The target is the bacterial ribosomal silencing factor RsfS.

Target sequence: MRGERLAKKIALIANEKKAHDILVLDLRGLTSFTDYFVICSGMSDRQVEAIVNAISTELKERGCPPLGKEGEESGHWVLVDYGDVVAHVFHYEEREFYHLERLWVDAKRVEVEEISAIEKAS

Starting nanobody, numbered sequentially: DVQLVESGGGLVQAGGSLRLSCAASGFTFSDYIMYWGRQAPGKGREWVSGITEEIGNAAYASSVKGRFTISRDNAKNTLYLQMNNLKPEDTALYYCAKASSVLGGAPDYWGQGTQVTVSS

Here is the predicted structure of the unmutated complex.
């Protein structure tokens, strides 16, 4: 699993863990280091940890382990590298402090229809 | 050894300008997102600006947008902050910081800072 499919899967896992402000950005043509960001927020250090663990565990079970992780010990900004997709899981205060998505204002936002369908069904 | 050394601070009257520099060494500067932050006496750190590694896309805190310009010279391993129309509330210790990864991340290194004092 790679590219946009992987990015959407990460977003769905984050949504199942009640992550806030989930955003998928298409960075192709804007940087050479990755193709997609998935950005989301947790309301506590524990929720950030839960989101990161869910992403890592579910993708590892599907044969897609991360290439690396950074920031786990603080739980304030955790980065999970899958190569062509990078997940950024923030504590909400750090999300507001850094405004990471502002650096990528030109990036296309990827729609995740399954999240919208789930919201309507509830 | 990662090192970030800021310079260019000083005393300036309100309405004036200063240009800060940050000399970087010990890492491949051109691969990293770089930030400027500041800390006023008795206050927490405030994010000021950030710039991406390749094209140099930039973002600014609302308090400085339109007045401050971040830039980088990857050939000289140097980050810059042009500060125009300075106000007394811009008085702070200004420091540059390096993202923890080429993919982003919270700063893992920052410099000692350079003092900017804006008199009214």
């Amino acid at each position: 699993m790679r590219g946009e499919r992987l990015a959407k899967k990460i977003a769905l896992i984050a949504n199942e863990k009640k992550a806030h402000d989930i955003l998928v950005l298409d960075l192709r043509g804007l940087t050479s280091f990755t193709d997609y960001f998935v950005i989301c927020s947790g309301m506590s250090d524990r929720q950030v940890e839960a989101i990161v663990n869910a992403i890592s565990t579910e993708l590892k079970e599907r044969g897609c382990p991360p290439l690396g992780k950074e920031g786990e010990e603080s739980g304030h900004w955790v980065l999970v590298d899958y190569g062509d997709v990078v997940a950024h899981v923030f504590h909400y205060e750090e999300r507001e402090f850094y405004h990471l998505e502002r650096l990528w204002v030109d990036a296309k936002r990827v729609e995740v229809e399954e999240i919208s369908a789930i919201e309507k069904a509830s | 050894d990662v090192q970030l050394v800021e310079s260019g601070g000083g005393l300036v009257q309100a309405g004036g300008s200063l240009r800060l520099s940050c000399a970087a060494s010990g890492f491949t500067f051109s691969d990293y997102i770089m930030y400027w932050g500041r800390q006023a006496p008795g206050k927490g750190r405030e994010w000021v600006s950030g710039i991406t590694e390749e094209i140099g896309n930039a973002a600014y805190a609302s308090s400085v947008k339109g007045r401050f310009t971040i830039s980088r010279d990857n050939a000289k391993n140097t980050l810059y902050l042009q500060m125009n129309n300075l106000k007394p509330e811009d008085t702070a210790l200004y420091y540059c910081a390096k993202a923890s990864s080429v993919l982003g991340g919270a700063p893992d290194y920052w410099g000692q800072g350079t003092q900017v004092t804006v008199s009214s």

All structures and binding effects described here are predicted by computation, and none has been measured.

## Round 1: S101R

Ser101, in the binder's CDR3, grazes target Glu70 and Leu79. Swapping it for arginine is expected to hurt, so the starting design remains the baseline. No reliable bound structure emerges, but the long side chain may lack room despite the nearby negative charge.

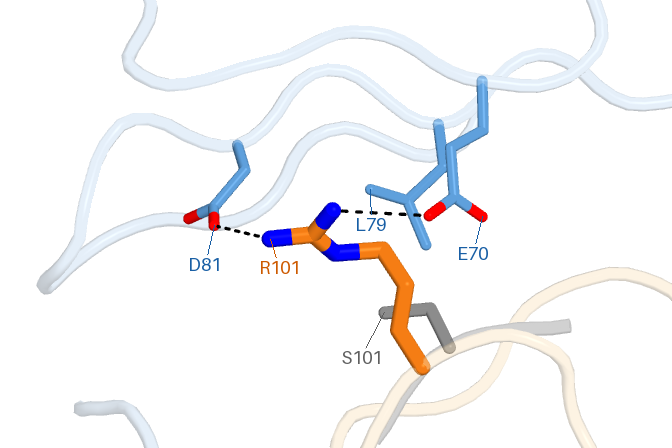
S101R near target Glu70, Leu79 and Asp81, with the old side chain in gray, the new one in orange and target residues in blue. Dashes in these pictures mark polar contacts in a single prediction; some don't hold up in repeat predictions, and the text doesn't count them.

## Round 2: D31K and G50D

Asp31 in CDR1 rests against target Phe33, while Gly50 in CDR2 just reaches target Leu103. Together the edits are predicted to be deleterious, and they are dropped. The binding mode becomes uncertain. Burying a carboxylate beside leucine could be costly, but either edit might be responsible.

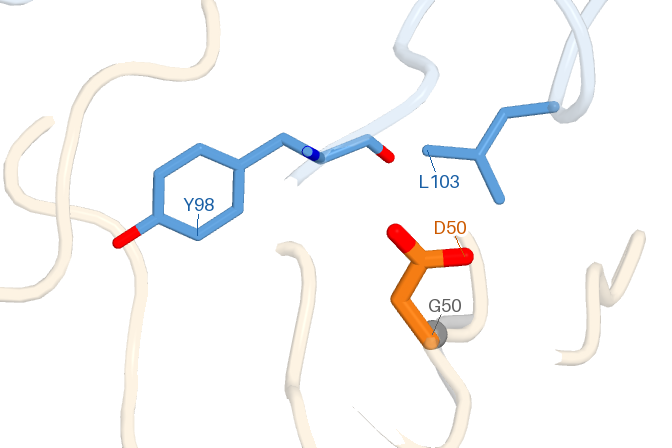
G50D with target Tyr98 and Leu103.

## Round 3: T52K and N57D

In CDR2, Thr52 sits against target Leu103 and Trp104, and Asn57 brushes the same leucine. This pair is predicted to destabilize the complex and is not kept. The binder cannot be placed with confidence, perhaps because new charges suit this hydrophobic patch poorly.

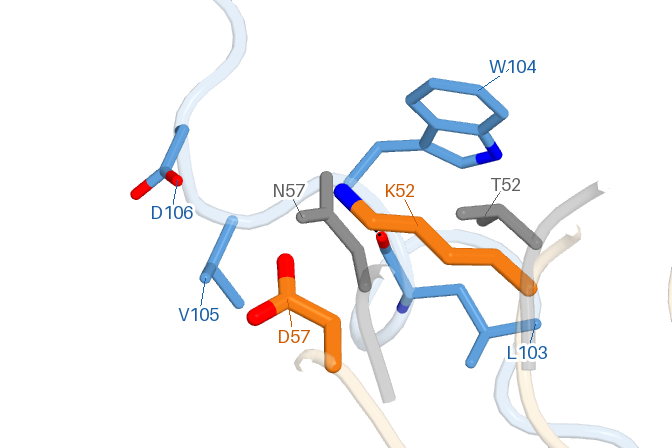
T52K and N57D beside target Leu103, Trp104, Val105 and Asp106.

## Round 4: N57G and P107M

Binder Asn57 has only a glancing contact with target Leu103, while Pro107 in CDR3 leans on target Tyr98. The combination is predicted to be beneficial and becomes the baseline.

Gly57 keeps the glancing contact. Met107 still packs against target Tyr98 and adds a backbone hydrogen bond to it, and binder Ala106 now meets that ring too. Replacing proline frees a backbone NH and relaxes the loop, which could explain the gain, although the two edits are not separated here.

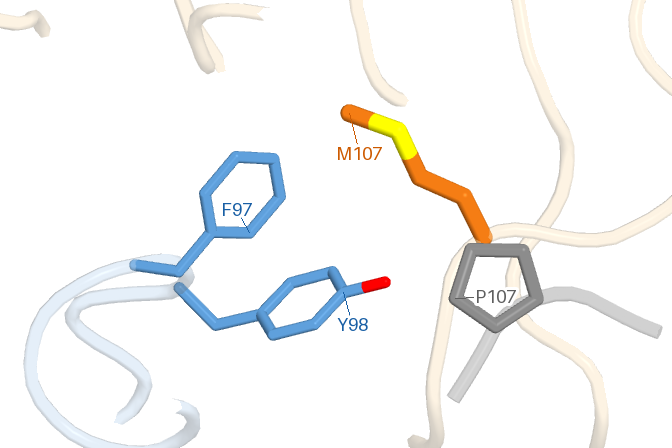
P107M with target Phe97 and Tyr98.

## Round 5: I55P

Ile55 in CDR2 lightly touches target Leu30. Proline here is predicted to be neutral, and the baseline keeps isoleucine. Pro55 has no consistent contact with the target, suggesting that the original one contributes little.

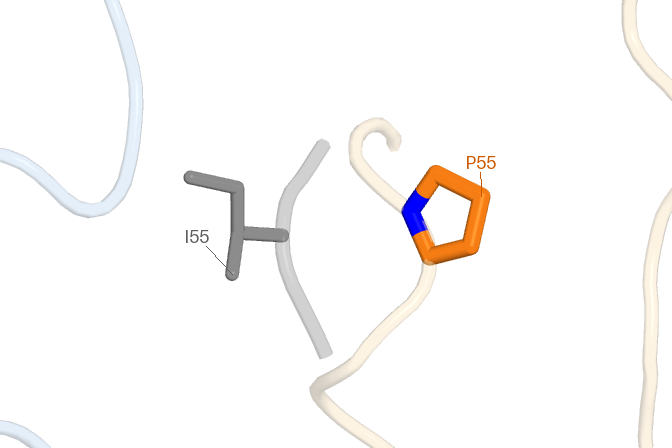
I55P, with the old binder overlaid on the new pose and no target residue near enough to draw.

## Round 6: G57T

Binder Gly57 makes marginal contact with target Leu103. Threonine is expected to help, and it is carried forward.

Thr57 skims target Leu103, Val105 and Asp106. Nearby, binder Glu54 gains packing against target Ser32, and binder Ile55 against target Leu30. Since threonine's own contacts are light, its small, branched side chain may work by steadying CDR2.

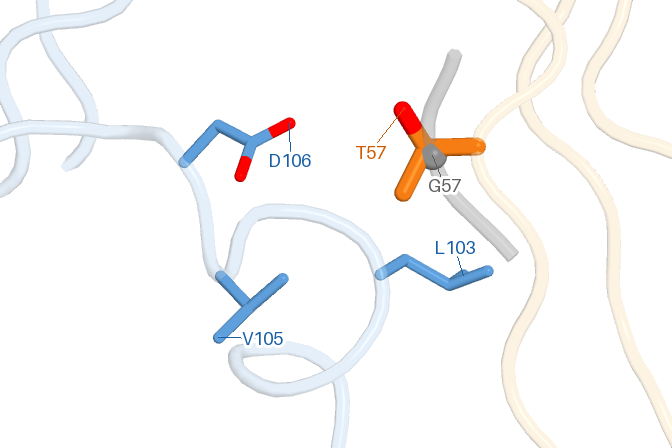
G57T alongside target Leu103, Val105 and Asp106.

## Round 7: G105L

Gly105 in CDR3 lies just within reach of target Trp77 and Leu79. The edit is predicted to be very harmful, so glycine stays.

Leu105 contacts target Phe37, His88, Phe90 and Leu100, and binder Ala106 picks up target Trp77. These plausible hydrophobic contacts don't explain the loss. The loop may need glycine's small size or unusual backbone angles.

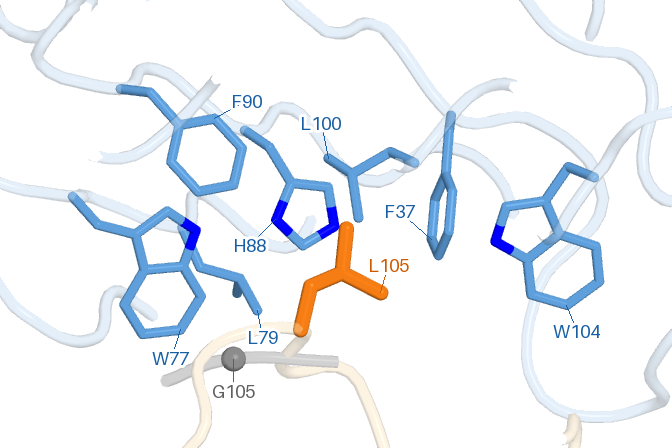
G105L among target Phe37, Trp77, Leu79, His88, Phe90, Leu100 and Trp104.

## Round 8: G50I and E54Y

Binder Gly50 grazes target Leu103. Glu54, also in CDR2, lies against target Thr31 and Ser32 and hydrogen-bonds to that serine, including its backbone. The two edits are predicted to strongly destabilize the complex and are discarded.

Ile50 now presses on target Leu103, and Tyr54 lies along target Gly29 through Ser32, with binder Glu53 taking over the hydrogen bonding to Ser32. Binder Ile33 shifts from target Leu103 to target Phe33, which loses its packing with binder Asp31 and Val102. Added bulk seems to disturb the existing fit, though neither edit can be blamed alone.

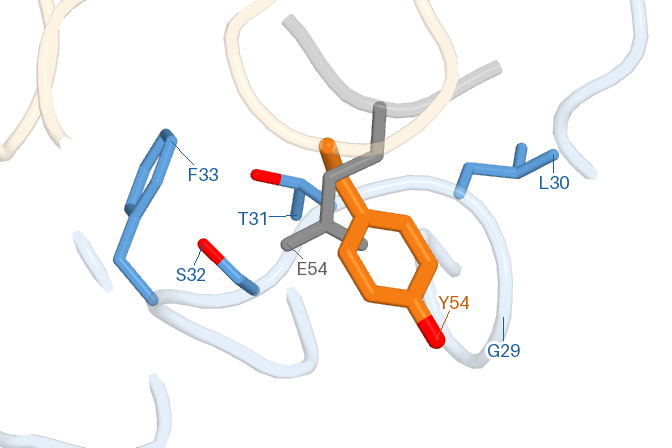
E54Y with target Gly29, Leu30, Thr31, Ser32 and Phe33.

## Round 9: S100R

In this baseline, Ser100 of CDR3 makes only slight contact with target Glu70. Arginine is expected to hurt and is not adopted. It does form a salt bridge with target Glu73, but that may not repay the cost of desolvating and ordering a long side chain.

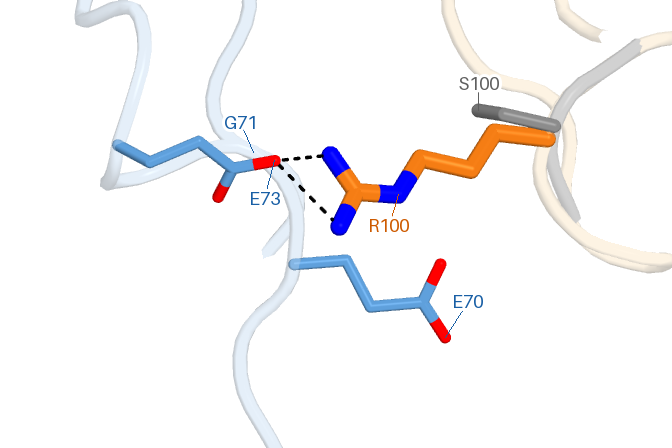
S100R near target Glu70, Gly71 and Glu73.

## Round 10: E54G

This edit removes the binder side chain at a position that contacts target Thr31 and Ser32 and hydrogen-bonds to the latter. It is predicted to stabilize the complex and joins the baseline.

Gly54 has no persistent target contact. Binder Ile55 also loses its packing with target Leu30, and binder Tyr60 loses a backbone hydrogen bond to target Arg102, so the contacts don't account for the gain. Glycine might relieve loop strain or avoid the cost of partly burying a charge.

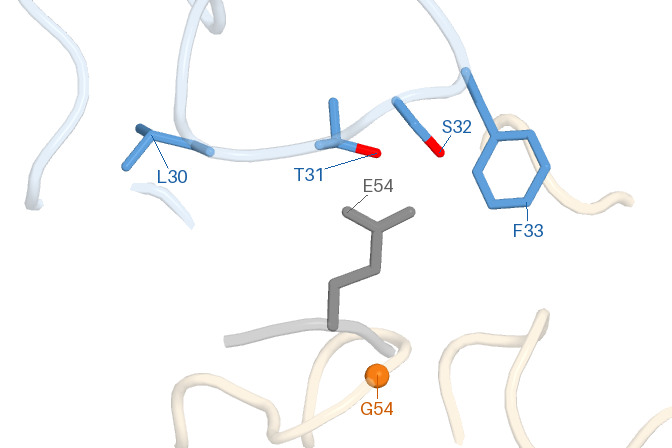
E54G beside target Leu30, Thr31, Ser32 and Phe33.

## Round 11: T57W

Binder Thr57 now brushes target Leu103 and Asp106. Tryptophan is predicted to be highly deleterious, leaving the baseline unchanged. Its ring lies against target Leu30 and Asp106, but making room for it may pull CDR2 out of a better arrangement.

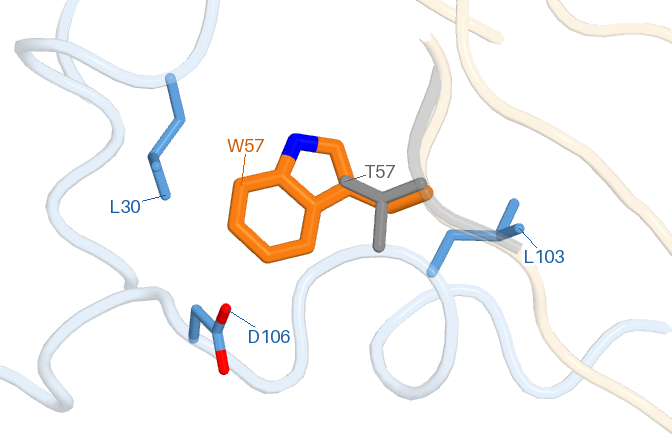
T57W with target Leu30, Leu103 and Asp106.

## Round 12: M107F

Binder Met107 nestles against target Phe97 and Tyr98, with a backbone hydrogen bond to the tyrosine. Phenylalanine is expected to hurt a great deal, so methionine is retained.

Phe107 keeps all those contacts, but Trp47 in the binder's framework loses its packing with target Tyr98. A rigid ring may disturb neighbors that flexible methionine fits around.

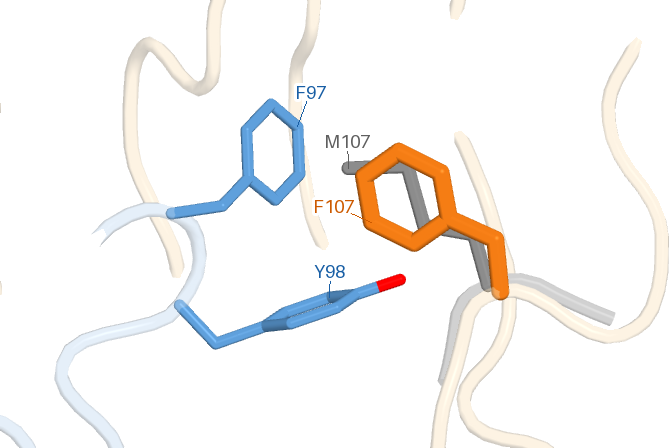
M107F against target Phe97 and Tyr98.

## Round 13: T52F

Binder Thr52 contacts target Leu103 and Trp104. Putting phenylalanine here is predicted to be very harmful, and the edit is dropped. There is no dependable bound structure to inspect, but the site is probably too tight for a ring, however hydrophobic its surroundings.

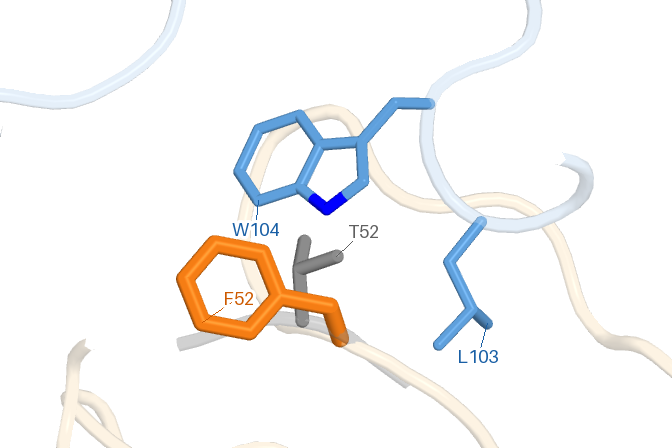
T52F next to target Leu103 and Trp104.

## Round 14: S101F and M107D

Binder Ser101 skims target Glu70, while binder Met107 touches target Phe97 and Tyr98 and makes its backbone hydrogen bond. Changing both is predicted to destabilize the complex severely, and neither edit is kept.

The binder's placement is again uncertain. Crowding at position 101, a charge against aromatic rings at 107, or both could be the cause.

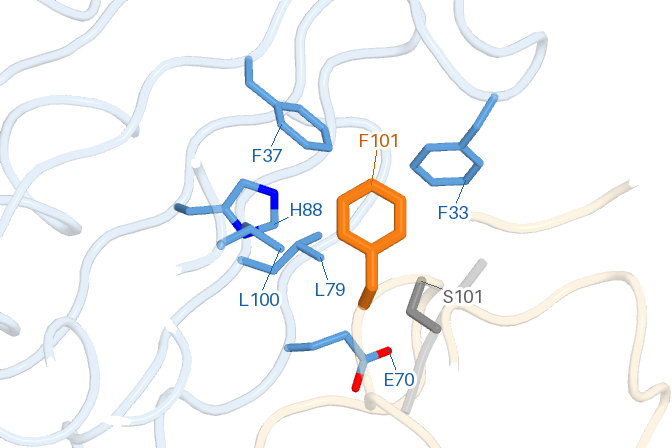
S101F among target Phe33, Phe37, Glu70, Leu79, His88 and Leu100.

## Round 15: T57N

This edit restores the starting asparagine in place of binder Thr57, which lightly touches target Leu103 and Asp106. The reversion is predicted to be harmful, so threonine stays. Asn57 makes the same light contacts, which leaves the difference unexplained but fits a role for threonine in shaping the loop.

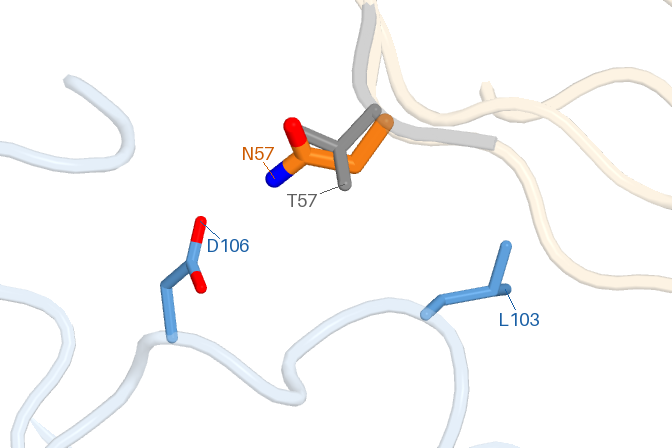
T57N with target Leu103 and Asp106.

## What the predictions favor

The best design is the baseline from round 10, carrying E54G, N57T and P107M relative to the start. It is predicted to bind far better than the starting nanobody, with a confidently modelled interface.

Final sequence: DVQLVESGGGLVQAGGSLRLSCAASGFTFSDYIMYWGRQAPGKGREWVSGITEGIGTAAYASSVKGRFTISRDNAKNTLYLQMNNLKPEDTALYYCAKASSVLGGAMDYWGQGTQVTVSS

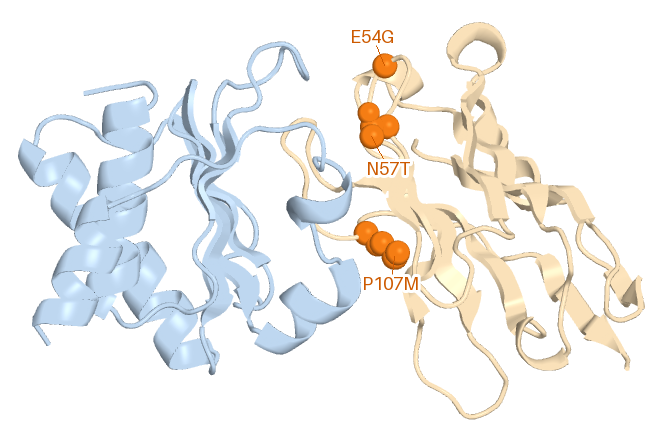
The final complex, with the target in pale blue, the binder in pale orange and side chains that differ from the start as orange spheres.

The predictions favor a largely hydrophobic interface. Target Phe97 and Tyr98 are covered by binder Tyr35, Arg45, Trp47, Ala106 and Met107. At position 107, flexible methionine with a backbone free to hydrogen-bond looks best among the residues tried.

Target Leu103 is met by compact binder side chains at Ile33, Thr52 and Ala59, with Thr52 also reaching target Trp104. Target Phe33 is surrounded by binder Asp31, Glu53, Val102 and Leu103, and that binder leucine extends to target Asp81 and Val86. Hydrogen bonds link binder Glu53 to target Thr31 and binder Ser100 to target Glu70.

Within the binder's loops, the predictions prefer small residues: glycine at 54 and 105, threonine at 52 and 57, and serine at 100 and 101. They disfavor bulk at 52, 57 and 105, phenylalanine at 107, and arginine at 100 or 101. New charges beside the hydrophobic patches also look risky, though that evidence comes mainly from paired edits. Extra contacts alone are a poor guide, since several edits add them while weakening predicted binding.